# Fitting a minibinder to an acidic surface

A surface crowded with carboxylates is hard to bind, because water already solvates it well and a partner must repay the cost of displacing that water. This site on a SUKH-4 family immunity protein from Streptomyces sp. ISL-12 posed that problem, with glutamates and aspartates surrounding nonpolar side chains and a short strand.

Target sequence: MRRAGLGSDEVELLSERGLPEDVHRMFVRNADRELELAESPATGPLVFLGDFEDGVNSYYLSKTDGSVWMKKGYADEQSSFIRVNTSLNSLQRILYIWELFVCSGVHEEDDLYDSLVERTVAAAEDADPEVFEDEEGWWPRVFEEVELGVLAPE

Starting 69-residue minibinder: HKLRYYLFRLDQGGIAEEVRKLLRSEKREMRKKVAELEERGSSAADIERVRKRFRKRVRRRVKKIAERA

Predicted structure:
Amino acid sequence: MRRAGLGSDEVELLSERGLPEDVHRMFVRNADRELELAESPATGPLVFLGDFEDGVNSYYLSKTDGSVWMKKGYADEQSSFIRVNTSLNSLQRILYIWELFVCSGVHEEDDLYDSLVERTVAAAEDADPEVFEDEEGWWPRVFEEVELGVLAPE
Amino acid sequence: HKLRYYLFRLDQGGIAEEVRKLLRSEKREMRKKVAELEERGSSAADIERVRKRFRKRVRRRVKKIAERA
Repeated sequence: MRRAGLGSDEVELLSERGLPEDVHRMFVRNADRELELAESPATGPLVFLGDFEDGVNSYYLSKTDGSVWMKKGYADEQSSFIRVNTSLNSLQRILYIWELFVCSGVHEEDDLYDSLVERTVAAAEDADPEVFEDEEGWWPRVFEEVELGVLAPE
Repeated sequence: HKLRYYLFRLDQGGIAEEVRKLLRSEKREMRKKVAELEERGSSAADIERVRKRFRKRVRRRVKKIAERA
């Protein structure tokens, strides 16, 4: 059984609930919006995946090529989407890396913090190197806040 | 586990743009200072102390920007 507009890997992950329920507010499932559709000239057709934090910013999966996009809730219509990951799989890998980072027991004032951040970024970059090429992308900005301690485990 | 958040949301009003500019400037300055210390052969502990000072400064300045909202 195949669904139009999605690859078999993406359909399988969605069907098996392969996405996490809550990765420390970085990604949060939202059953009320499951399978919600969107589109834009820049991205083509999209399907909702989950919320960032409170859902003002939301993750979407491209039905065209399987890339992952963030809808920015405060941006104007023409600039409301930025690419997050090249695939759903690489999103899942970076969310796992995020889980390990937050749960490390290494806090921002710890002498080990900077080495942890360096290893975390290296792992995330290895999971999806293309999305780290643009400093204005989602993950590069996330890890900029981490490096500078604005976003950090307490 | 909890995370400390400030103005993490990308394009959230003018505050987000001001914070973004601050972070880019502070990152560039911190990395330049660290590179200078590495060139001089400074210890890992000294470099870490500098990074901690930058992070404390950044947190203070981000908090101040957020409080004006």

All structures and binding effects here were predicted by computation, and none was measured. A script chose the binder replacements, making each variant from the parent sequence, the best design up to that point.

## Y6->W and R24->K

Predicted binding was essentially unchanged by Y6->W and R24->K. Either aromatic ring at loop position 6 rested against target V150. In the first helix, lysine kept arginine's salt bridge to target E136 and lost those to E135 and E144, suggesting that the full network was dispensable.

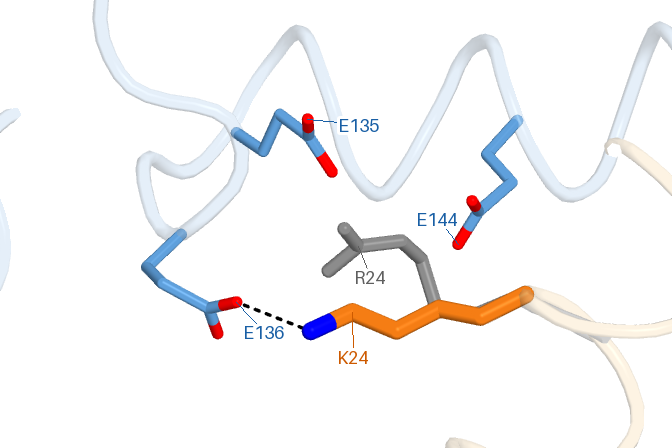
R24->K near target E135, E136 and E144, with the old side chain gray, the new one orange and target residues blue. Here and below, any dashes link polar atoms that lie close in one sampled model; the text goes by what most predictions agree on, which may be fewer bonds.

## E48->R and R59->Q

The calculation favored E48->R with R59->Q, both in the second helix. E48 had sat near the like charges of target D111 and D114, whereas arginine formed a salt bridge with D111. Q59 exchanged a salt bridge to target E108 for hydrogen bonds to E108 and the G149 backbone. Relief of repulsion plausibly contributed, though neither replacement was tested alone. This variant became the parent sequence.

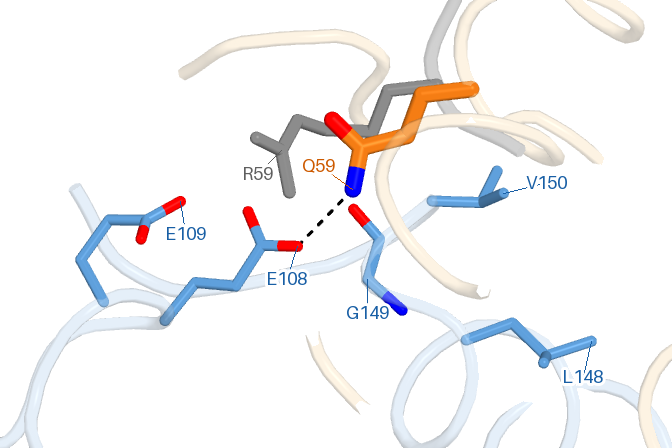
R59->Q among target E108, E109, L148, G149 and V150.

## H1->M, Q12->R and R24->H

Together, H1->M, Q12->R and R24->H had a neutral predicted effect. Methionine brought the free N-terminus against target V102 and H107, but R12 lost the hydrogen bond to target Y74, and position 24 lost its salt bridges. Gains and losses may have canceled.

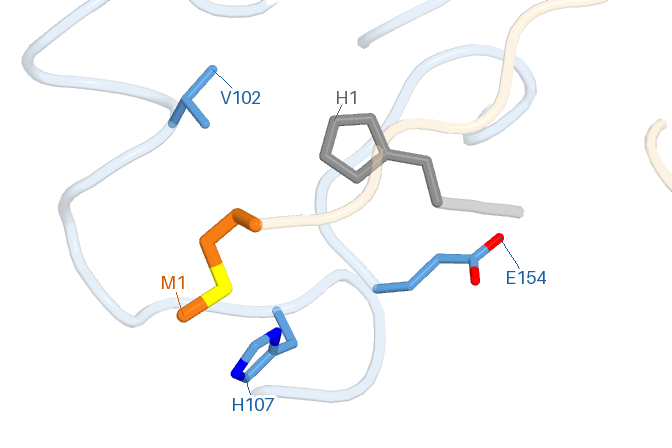
H1->M near target V102, H107 and E154, with the old binder overlaid on the new pose.

## H1->G and F8->P

The variant with H1->G and F8->P roughly matched the parent sequence in silico. Glycine's backbone hydrogen-bonded to target H24, while proline gave up the loop's aromatic contact with target F52, which was apparently not essential.

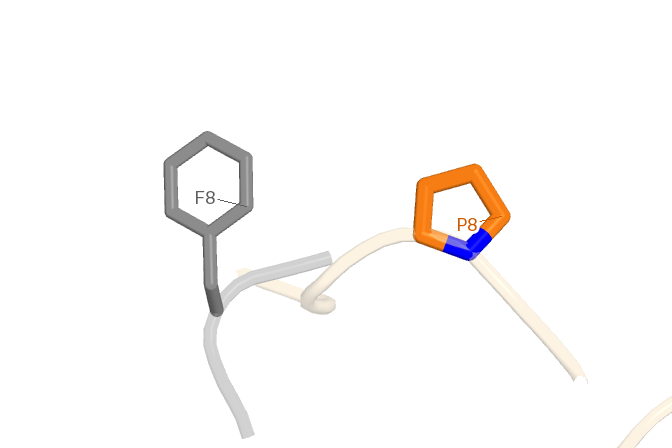
F8->P with the old binder overlaid on the new pose and no target residue near enough to draw.

## H1->R, R4->W and L23->R

Predicted binding was much weaker with H1->R, R4->W and L23->R. R1 found no lasting partner, and tryptophan in the binder's strand lost the salt bridge to target E154. R23 paired with target E145 but put a charge beside nonpolar L148 and positive R141, a setting that may suit leucine better.

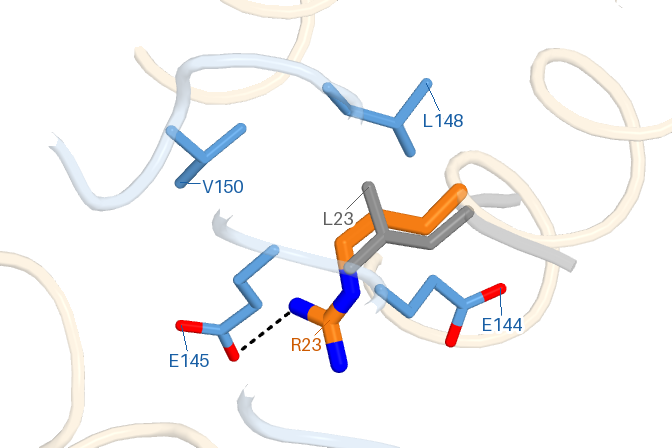
L23->R beside target E144, E145, L148 and V150.

## H1->F, L3->R and R51->W

The combination of H1->F, L3->R and R51->W was strongly disfavored by the calculation. Phenylalanine settled into the target's nonpolar patch around W98 and V102, while R3 lost leucine's light touch on L151. W51 still lay against target D114 but removed a positive charge from acidic surroundings, a possible cost despite the added packing.

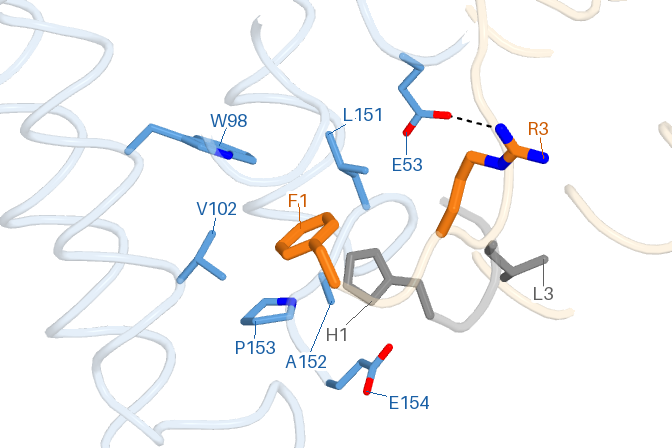
H1->F and L3->R near target W98, V102 and L151, with the old binder overlaid.

## Y5->R and L7->N

Y5->R with L7->N was expected neither to help nor to hurt. Tyrosine's hydrogen bond to the target H24 backbone gave way to salt bridges with target E53 and E145. These perhaps offset the loss of loop residue L7's contacts with target R141, V142 and E145.

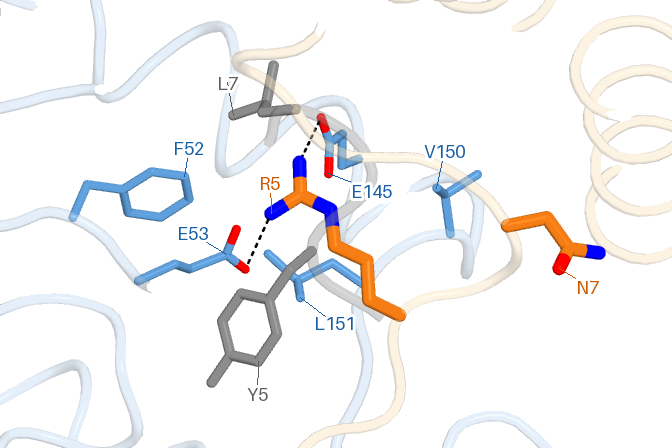
Y5->R and L7->N near target E53, E145 and L151, with the old binder overlaid.

## L3->V, Y6->N and F8->G

The calculation was indifferent to L3->V, Y6->N and F8->G. Valine reached target H24 and V102, and asparagine added hydrogen bonds to the target backbone at G149 and V150. Glycine gave up the ring contact with target F52, again without a net penalty.

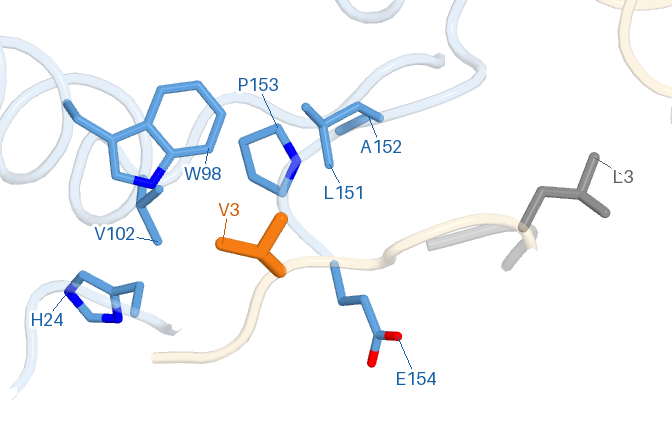
L3->V near target H24, W98, V102 and L151, with the old binder overlaid.

## Y6->R, R24->D and R51->A

The predicted effect of Y6->R, R24->D and R51->A was strongly negative. R6 and A51 only grazed their respective target partners, V150 and D114. Aspartate at position 24 replaced salt bridges with a like charge near target E144. Since lysine and histidine had been tolerated there, repulsion seemed a likelier contributor than the missing bridges.

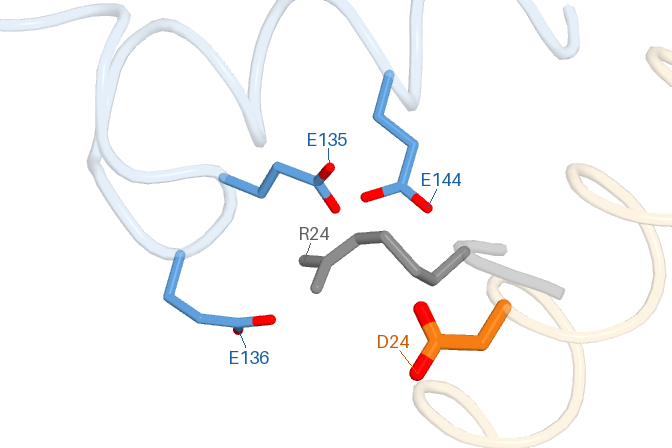
R24->D facing target E135, E136 and E144.

## L3->M and V58->L

With L3->M and V58->L, the binder underperformed in silico. Methionine extended across the target's W98 and V102 patch, and L58 added target V150 to its contact with L148. These richer contacts did not explain the decline.

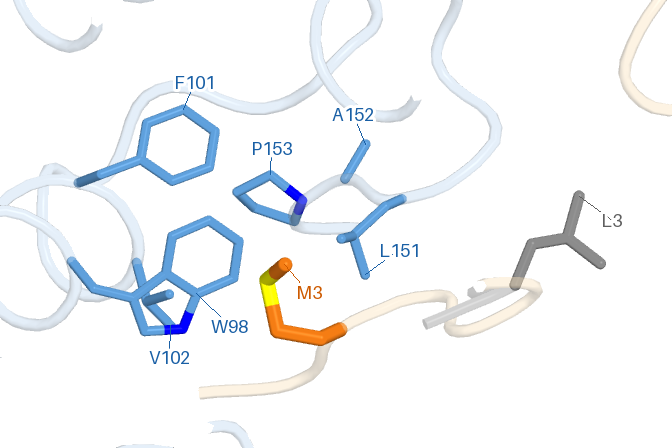
L3->M near target W98, F101, V102 and P153, with the old binder overlaid.

## R24->A, R31->N and R48->Y

The set R24->A, R31->N and R48->Y was expected to hurt binding. Each replacement removed salt bridges to the target: position 24 to E135, E136 and E144, position 31 to E147, and position 48 to D111. Tyrosine's new hydrogen bond to the target E109 backbone apparently could not compensate.

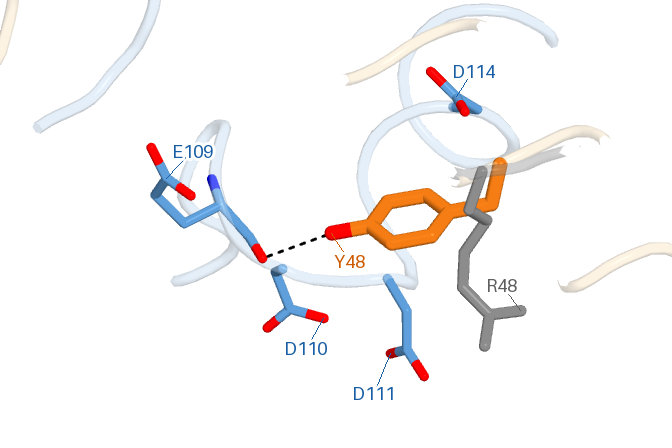
R48->Y beside target E109, D110, D111 and D114.

## K27->E, R31->I and R51->G

Predicted binding became far weaker after K27->E, R31->I and R51->G. The binder could not be placed reliably, so its new contacts were unknown. The original residues had met target E144, E147 and D114, making lost charge complementarity a reasonable guess.

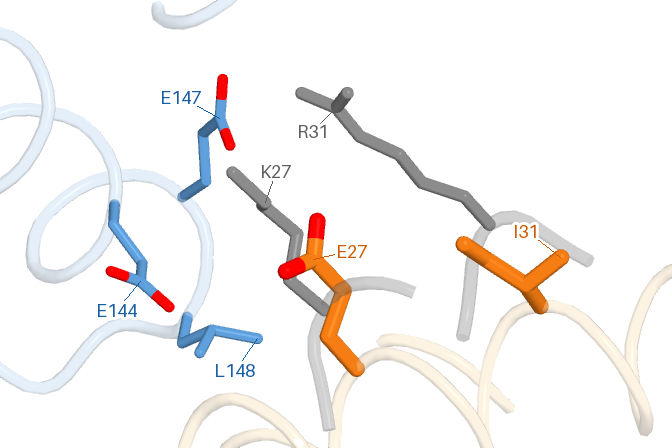
K27->E and R31->I with target E144, E147 and L148.

## K27->Q and R51->I

The calculation disfavored K27->Q with R51->I. Glutamine hydrogen-bonded to target E147 but lacked lysine's salt bridge to E144. Isoleucine stayed against target D114, while nearby binder R55 lost its salt bridge and hydrogen bond to target E108. Neutral contacts seemed a poor substitute for charged ones here.

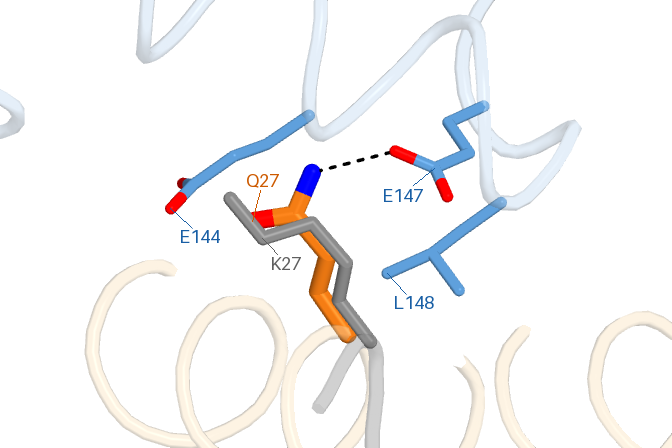
K27->Q beside target E144, E147 and L148.

## H1->G, L3->V and K27->R

A variant carrying H1->G, L3->V and K27->R outperformed the parent sequence in silico and took its place. G1 hydrogen-bonded to target H24, and V3 met target V102. Where lysine had bridged only to target E144, arginine's broader guanidinium also paired with E147, and the side chain touched L148. G1 and V3 had each appeared in neutral variants, hinting at a role for R27 without isolating it. The binder's backbone also gained hydrogen bonds to target A75 and D76.

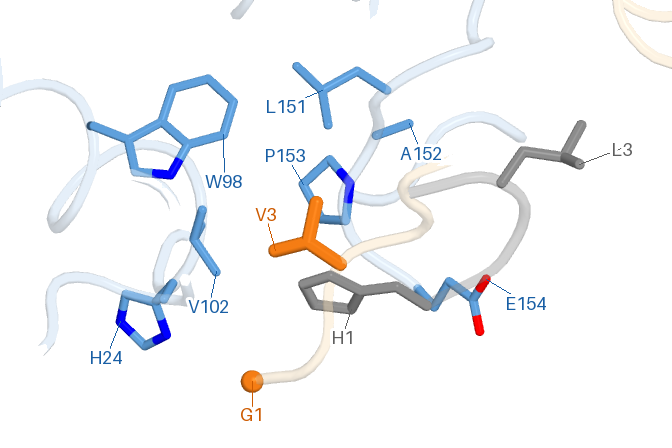
H1->G and L3->V near target H24, W98 and V102, with the old binder overlaid.

## Y5->W and R31->E

Y5->W and R31->E had a negative predicted effect. Tryptophan kept contact with target E53 but lost target R25, L151 and the hydrogen bond to the H24 backbone. E31 turned a salt bridge with target E147 into a meeting of like charges. Either change could have contributed.

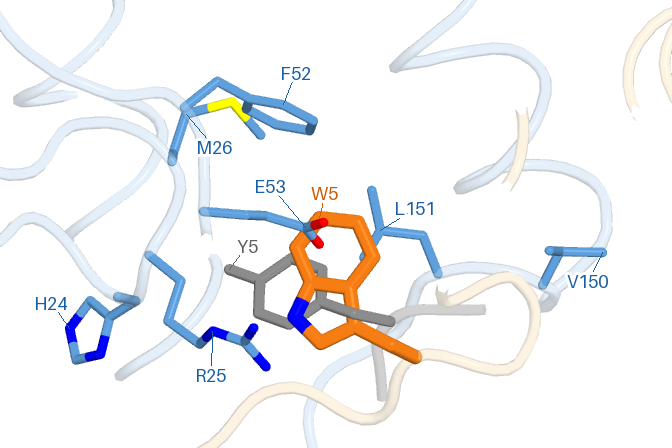
Y5->W among target H24, R25, E53 and L151.

## L10->M, R51->N and R55->K

Combining L10->M, R51->N and R55->K made predicted binding much weaker. Loop position 10 remained marginal, and N51 hydrogen-bonded to target D114 but carried no charge. Lysine preserved the salt bridges to target E108 and D114, yet lost arginine's contact with Y113 and hydrogen bond to the E108 backbone. Shape may therefore have mattered alongside charge.

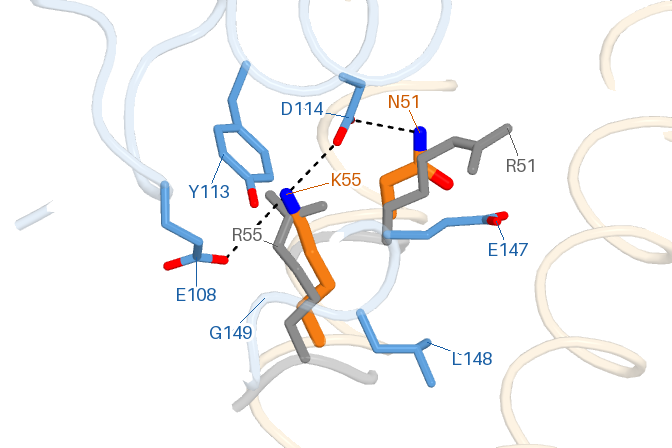
R55->K and R51->N near target E108, Y113, D114 and L148.

## The design with H1->G, L3->V, K27->R, E48->R and R59->Q

The best design carried these five replacements. It far outperformed the starting binder in silico, and its interface was modelled with confidence.

Final sequence: GKVRYYLFRLDQGGIAEEVRKLLRSERREMRKKVAELEERGSSAADIRRVRKRFRKRVQRRVKKIAERA

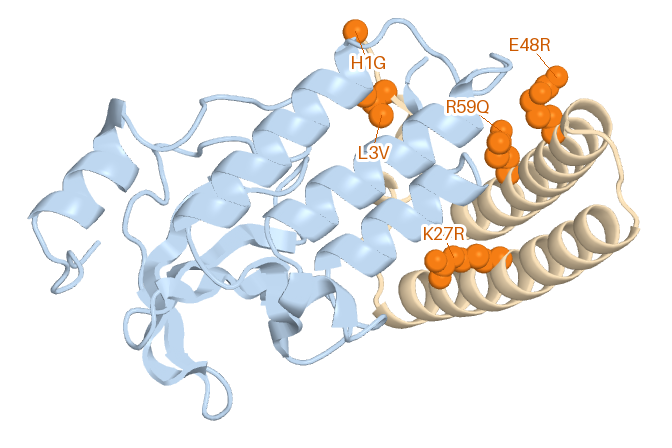
The final complex, with the target pale blue, the binder pale orange and side chains that differ from the start as orange spheres.

## What the predictions favored

The predictions favored positive side chains along both binder helices. R24, R27 and R31 faced the target's acids from E135 to E147, while R48, R51 and R55 faced E108, D111 and D114. Arginine appeared especially suitable at positions 27 and 55, whereas position 24 tolerated lysine or histidine and position 59 accommodated a hydrogen-bonding glutamine. Nonpolar binder residues L23, M30 and V58 surrounded target L148.

In the binder's strand, the favored arrangement had a compact valine at position 3, R4 pairing backbones with target A152, and Y5 hydrogen-bonding to the target H24 backbone. Loop positions 6 to 8 were more permissive.

Because replacements always came in groups, these assignments remained inferences. The calculations argued against acids at binder positions 24, 27 and 31, against removing the charge at 51 or adding one at 23, and against assuming that more nonpolar contact would help.